# Editing a minibinder against an McrC family protein

The target, an McrC family protein from Gammaproteobacteria (possibly a single domain of it): MAHYDAALAWARLILQDESPLTGNGAHQAPSLLFPMEVMFESFVAKHLARQLNNGYSLRTQISSFSLVTHNKQNWFRLKPDLLVQEDKVRRLVLDTKWKLLDGKKANGSEKYGLDQHDFYQLHAYGQSYLDGQGDVILIYPKTGSFEEPLPVFTFPNGLRLWVLPFCLQDRRLLLPPCGALQAFFTNSC

The starting design, a 94-residue minibinder: NSFDEILSKPMSKKQLLEFIEALLEKVEEEEKDDDNYKSIYETLKSFFKEAKKVDDDDEEEVEEIQQALQFFLILAESEKFKEILKKVIKKLKN

Backbone model:
Amino acid sequence: MAHYDAALAWARLILQDESPLTGNGAHQAPSLLFPMEVMFESFVAKHLARQLNNGYSLRTQISSFSLVTHNKQNWFRLKPDLLVQEDKVRRLVLDTKWKLLDGKKANGSEKYGLDQHDFYQLHAYGQSYLDGQGDVILIYPKTGSFEEPLPVFTFPNGLRLWVLPFCLQDRRLLLPPCGALQAFFTNSC
Amino acid sequence: NSFDEILSKPMSKKQLLEFIEALLEKVEEEEKDDDNYKSIYETLKSFFKEAKKVDDDDEEEVEEIQQALQFFLILAESEKFKEILKKVIKKLKN
């Protein structure tokens, strides 16, 4: 798998930058953070495509819409990580985030560790790619502190935002117990 | 009884360091002239160095390193490496 080879190549570069004299270990954390986001996005894309029911397809590297038009030109390209389509009809927009959440921090000041900027971004994606209706998804790694989908978030116009864990061990997205999202994904691991 | 099951549970800094040390030992014992195993070994050394820097009380940073290690091991998995991981898991259960 090309993505797995790329991850190992980055690990080699990190280790080759180490010097016994400089103690380059301080730079290892930033390098680990950056490759992990890219690797997580690729890993999710690969396994989520396999989790889709027949009739649905997954696209990556999407750049079909822009935030604004100015003098008949499109500015600020909107680039969601993942798009689920049914025969060219856009159905789901998804983004991955390599960040730890805490399901116990369900309060207005901590908000599970969620970033407001990510919500603005997904709202813009939903408006442009889904005509303001349906479902958009934020995907975080499953951990001991984030084991289950959060209760749904609803924008004023009815667009729904889901915060879902991706289980690295099982290589699958964990879905809310019932609802429209179940129709898109297989029941098998 | 895979490494995923062990790494999916909260670990102390001490437990994480012991796990990485066990991996380093087994990878070194079974190292071949395969560049991938050398790369795995050097990457595990980097995880060990990062884990040693973490304050004993900083559960969030330990969990971050633990999660990154779990993901790395999933990416590095091969049939031969699976046997190394099984030996480490068996050793740690003692």

The site combined target helices, bearing residues such as W10, L15, M36 and F43, with loop residues such as W98 and L100 and strand residues P141 and R171. All structures and binding outcomes here were computed, and none was measured. Each mutant was built on, and compared with, the best design so far, called the template. Edits and helix numbers always refer to the binder.

## 1. D4N, S39V and A76L

These edits fell in helices 1, 3 and 4. The old residues had no assignable contacts, because the starting design could not be placed reliably on the target.

Predicted binding was improved, and the mutant became the template. N4 met target Q169, V39 lay against target A11 and L15, and L76 found no lasting partner. Valine plausibly suited that nonpolar patch better than serine, though no edit was tested alone.

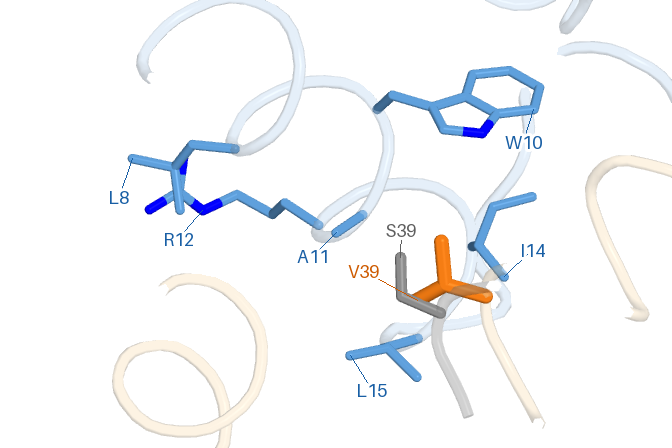
S39V near target A11 and L15, with the old side chain gray, the new one orange and target residues blue. Dashes in these pictures mark polar contacts in a single prediction; the text goes by what most predictions agree on, which may be fewer bonds.

## 2. E77Y

E77, in helix 4, only grazed target R171.

The mutant scored far below the template and was dropped. It had no dependable binding position. Losing a negative charge near the arginine may have mattered, as may tyrosine's bulk.

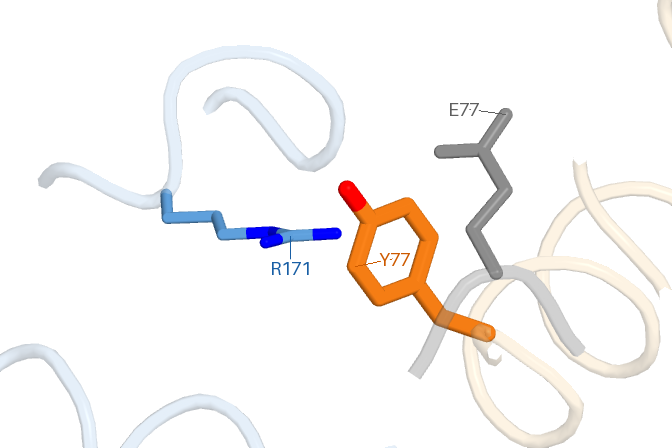
E77Y overlaid on the template's pose, beside target R171.

## 3. E42K and S46L

In helix 3, E42 rested on target I14, while S46 touched target W10 and hydrogen-bonded to the backbone of target L32.

Predicted binding was essentially unchanged, so the template stayed. K42 added a salt bridge to target E18, and L46 met target L13 and L32. However, the hydrogen bond disappeared, as did nearby contacts with target A11 and L15, so gains and losses may have cancelled.

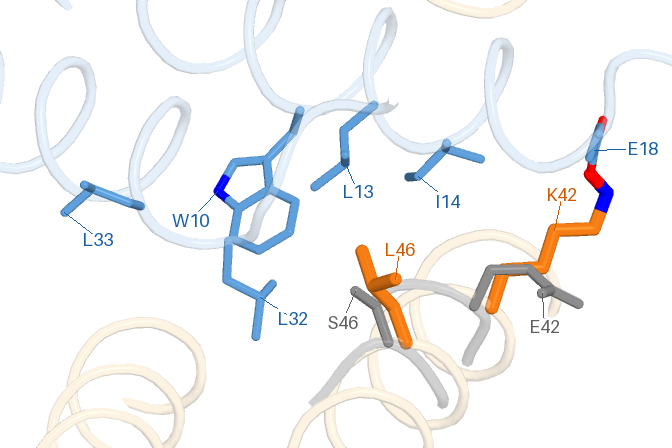
S46L and E42K with target W10, L13, I14, E18 and L32.

## 4. Q67L

Q67, in helix 4, lay against target W98, L100 and T143.

The calculation favored this edit, and it was carried forward. L67 kept target W98 and T143 and exchanged L100 for P141. Leucine probably fitted between the tryptophan and proline rings without the cost of burying a polar amide.

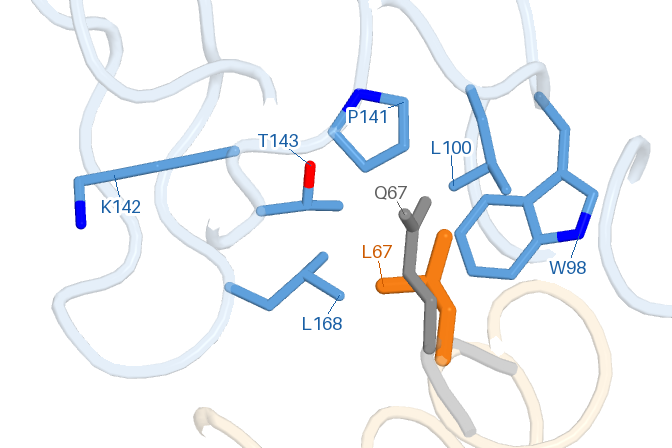
Q67L among target W98, L100, P141 and T143.

## 5. T43M and E77N

T43, in helix 3, touched target W10, and E77 by now formed a salt bridge with target R171.

The pair was expected to hurt binding and was discarded. The binder shifted, with M43 still on target W10 but N77 left without a partner. The missing salt bridge was a likely cause, although methionine may have contributed.

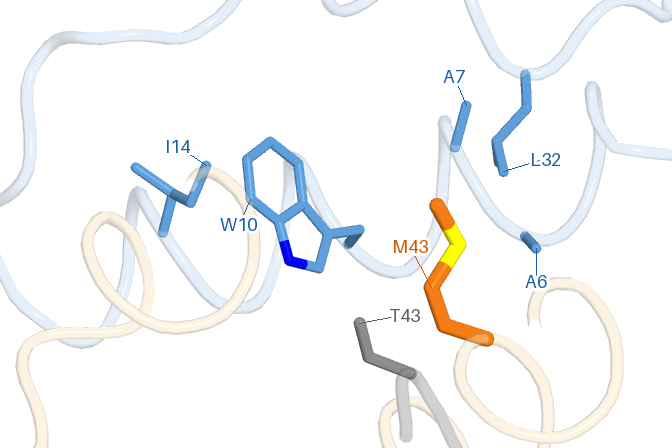
T43M near target A7, W10 and I14.

## 6. I74P and F81H

I74, in helix 4, contacted target F43 and L168. F81, in helix 5, contacted target A7 and M39.

Predicted binding was sharply reduced, and neither edit was kept. The model could no longer place the binder with confidence. Proline disrupts helical hydrogen bonding and histidine is more polar than phenylalanine, so either could have been responsible.

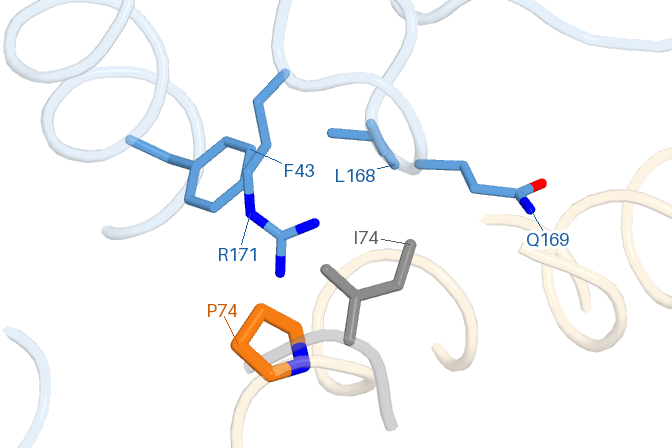
I74P overlaid on the template's pose, near target F43 and L168.

## 7. E63I and K91F

E63, in helix 4, touched target L100 and hydrogen-bonded to target S145. K91, in helix 5, had no consistent contact.

The mutant scored about level with the template, which was retained. In a shifted pose, I63 kept target L100 without the hydrogen bond, suggesting that bond was dispensable. F91 engaged nothing.

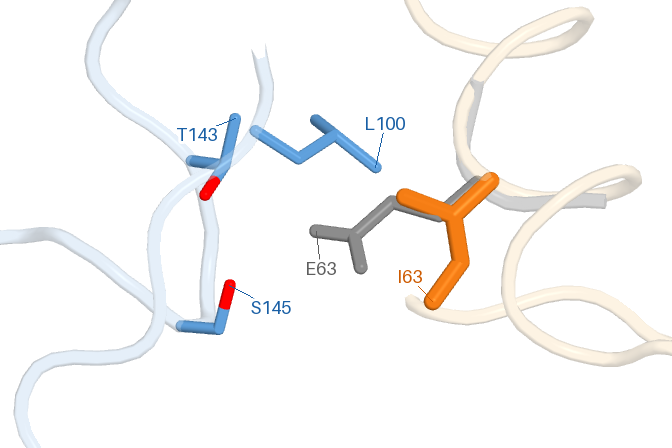
E63I beside target L100, T143 and S145.

## 8. E42M and V88F

E42 brushed target I14, and V88, in helix 5, sat against target L8.

The calculation showed no real preference, and the template stood. M42 settled onto target I14 and F88 stayed on target L8. The added nonpolar surface reached no new partners, perhaps explaining the tie.

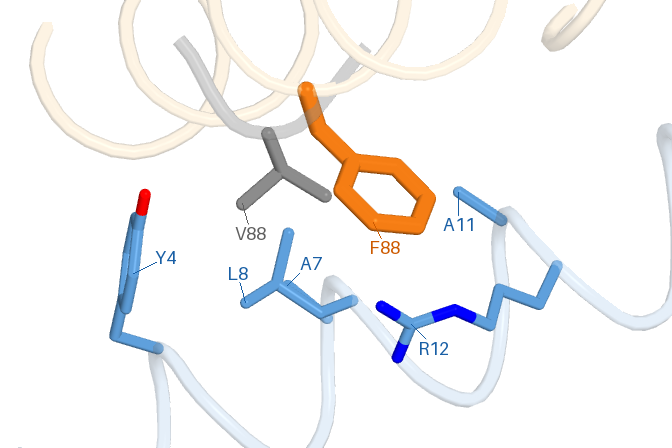
V88F near target Y4, L8 and A11.

## 9. K38I

K38, in helix 3, had no persistent target contact in this template.

The edit was expected neither to help nor to hurt, and was left behind. I38 also stayed clear of the target, so it presumably had nothing to bury itself against.

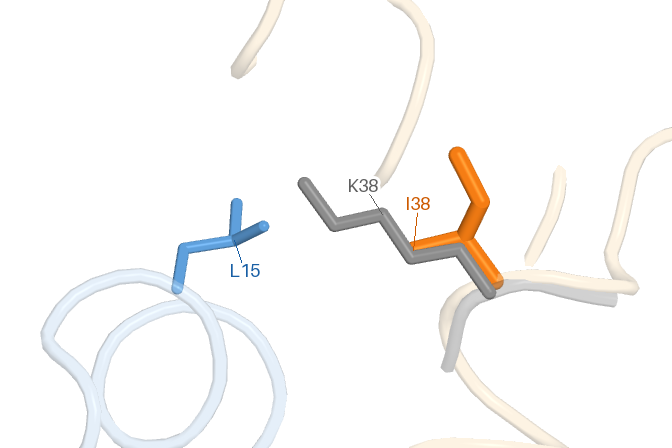
K38I with target L15.

## 10. E64M and Q66R

In helix 4, E64 touched target L100, while Q66 lacked a regular partner.

This mutant scored above the template and replaced it. The binder shifted, M64 spread across target L33, W98 and L100, and R66 skimmed target T143. Flexible, nonpolar methionine likely suited this surface better than glutamate, but its effect was not separated from arginine's.

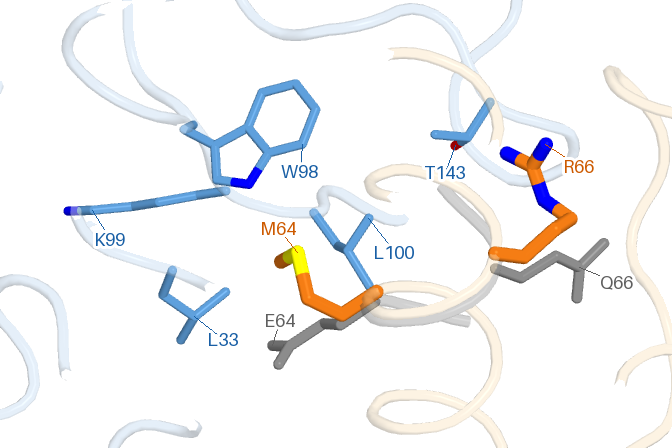
E64M and Q66R with target L33, W98, L100 and T143.

## 11. I74D and E77W

I74 lay against target F43, L168 and Q169, and E77 paired with target R171.

The calculation strongly disfavored the combination, which was set aside. No reliable pose emerged. Aspartate brought charge to a largely hydrophobic patch, while tryptophan removed the arginine's counter-charge; both were plausible liabilities.

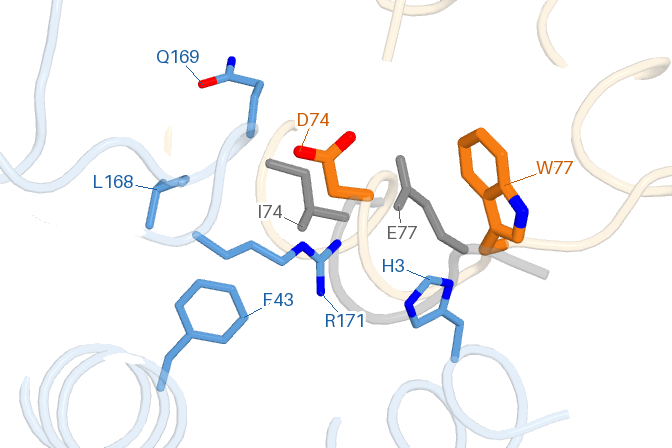
I74D and E77W near target F43, L168, Q169 and R171.

## 12. E63V, F71L and E77Y

E63 touched target L100, and E77 held its salt bridge. F71, in helix 4, nestled among target M36, M39, F40, F43, W98 and L168.

Predicted binding fell steeply, leaving the template in place. The binder moved: V63 kept target L100, the smaller L71 lost target W98, and Y77 made no stable contact. Since E77Y alone had been strongly disfavored earlier, the drop could not be pinned on F71L.

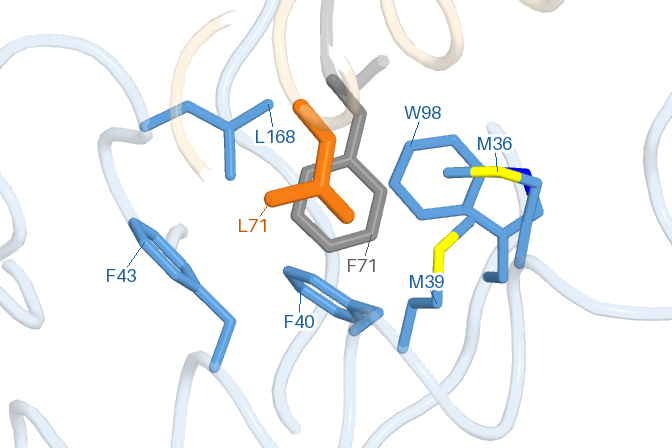
F71L among target M36, M39, F40, F43, W98 and L168.

## 13. F71R

This edit changed only F71, in its pocket of aromatic and aliphatic target residues.

The mutant scored far below the template and was abandoned. Its placement on the target became uncertain, probably because the hydrophobic pocket could not compensate for a buried charge.

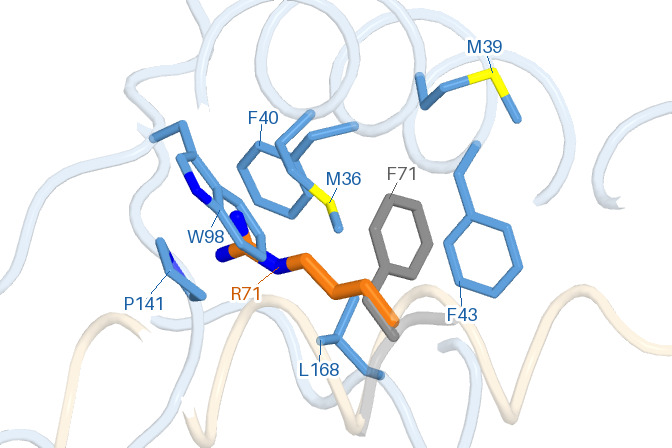
F71R overlaid on the template's pose, near target M39, F40, F43 and W98.

## 14. E5D

E5, in helix 1, did not consistently reach the target.

With predicted binding about the same, the edit was not adopted. D5 also made no contact, and it preserved the charge. Elsewhere, a backbone hydrogen bond between binder L75 and target Y4 vanished at no evident cost.

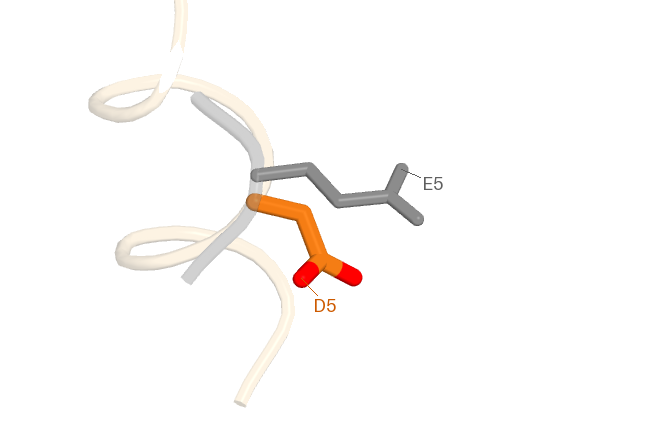
E5D, with no target residue close enough to draw.

## 15. E50L and A68N

E50, in helix 3, touched target L32, and A68, in helix 4, touched target M36.

These edits were expected to help, and both entered the template. In a shifted pose, L50 only glanced off target A29, whereas N68 kept target M36 and hydrogen-bonded to target W98. Binder F81 also gained target W10 and M39. The hydrogen bond was an appealing explanation, though A68N was never tested alone.

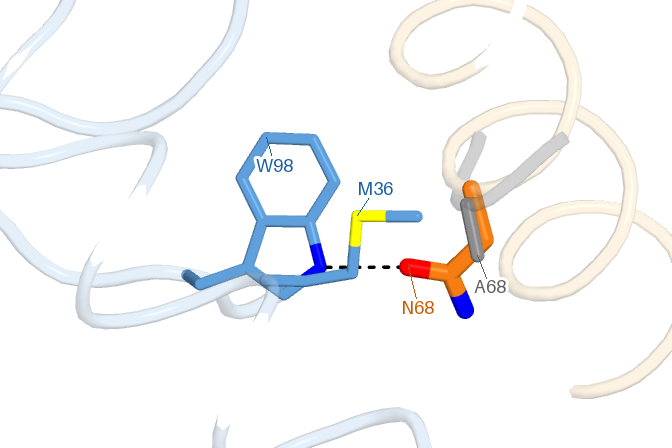
A68N beside target M36 and W98.

## 16. L50W, E63I and E77T

L50 was in marginal contact with target A29, E63 touched target L100, and E77 paired with target R171.

Predicted binding was greatly reduced, and the template was kept. The binder shifted, W50 reached target L32 and L33, and I63 remained on target L100. T77 made only faint contact with target H3 and R171. The lost salt bridge was again a suspect, although the bulky tryptophan might also have displaced the binder.

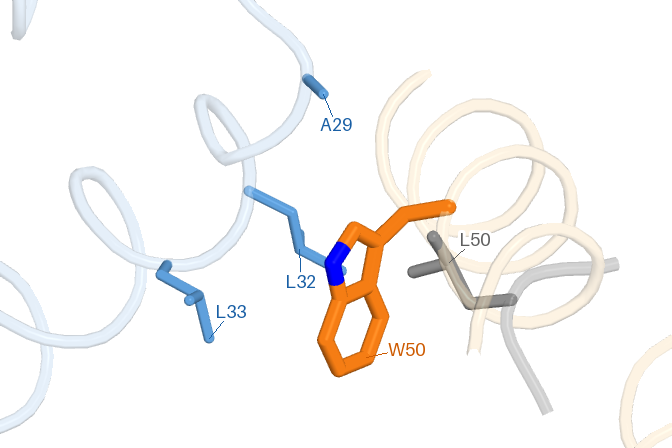
L50W near target A29, L32 and L33.

## The resulting design

Mutant 15 was the best overall. It carried D4N, S39V, E50L, E64M, Q66R, Q67L, A68N and A76L, scored far above the starting design, and had a confidently predicted interface.

Its sequence: NSFNEILSKPMSKKQLLEFIEALLEKVEEEEKDDDNYKVIYETLKSFFKLAKKVDDDDEEEVEMIRLNLQFFLILLESEKFKEILKKVIKKLKN

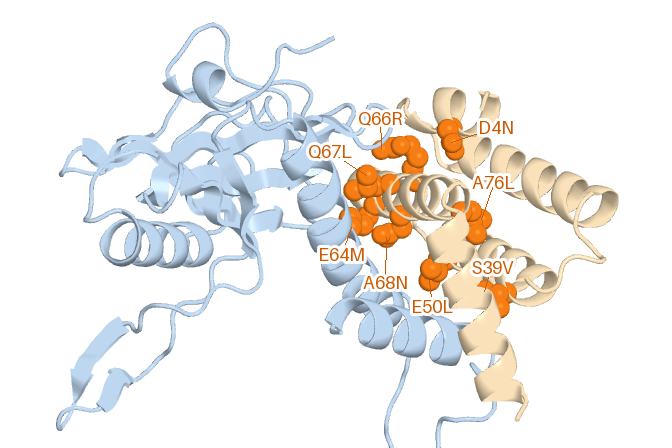
The final complex, with the target pale blue, the binder pale orange and side chains that differ from the start as orange spheres.

## What the predictions favor

Binder helix 4 carried the core of the interface. The predictions favored hydrophobic F71 in the pocket around target M39, F40 and F43, with I74 alongside on target F43 and L168. Near target W98, they favored leucine at binder position 67 and, in combination with other edits, methionine at 64 and a hydrogen-bonding asparagine at 68. Glutamate was preferred at 77, opposite target R171: every mutant that replaced it scored lower.

Binder helices 3 and 5 supplied mostly nonpolar support, with V39 on target L15, T43 and F81 on target W10, and V88 on target L8.

The calculations argued against putting a positive charge at binder position 71, removing the acid at 77 and, less certainly, placing proline or aspartate at 74. Adding hydrophobic side chains where they did not reach the target, as at 38 and 91, brought no predicted gain.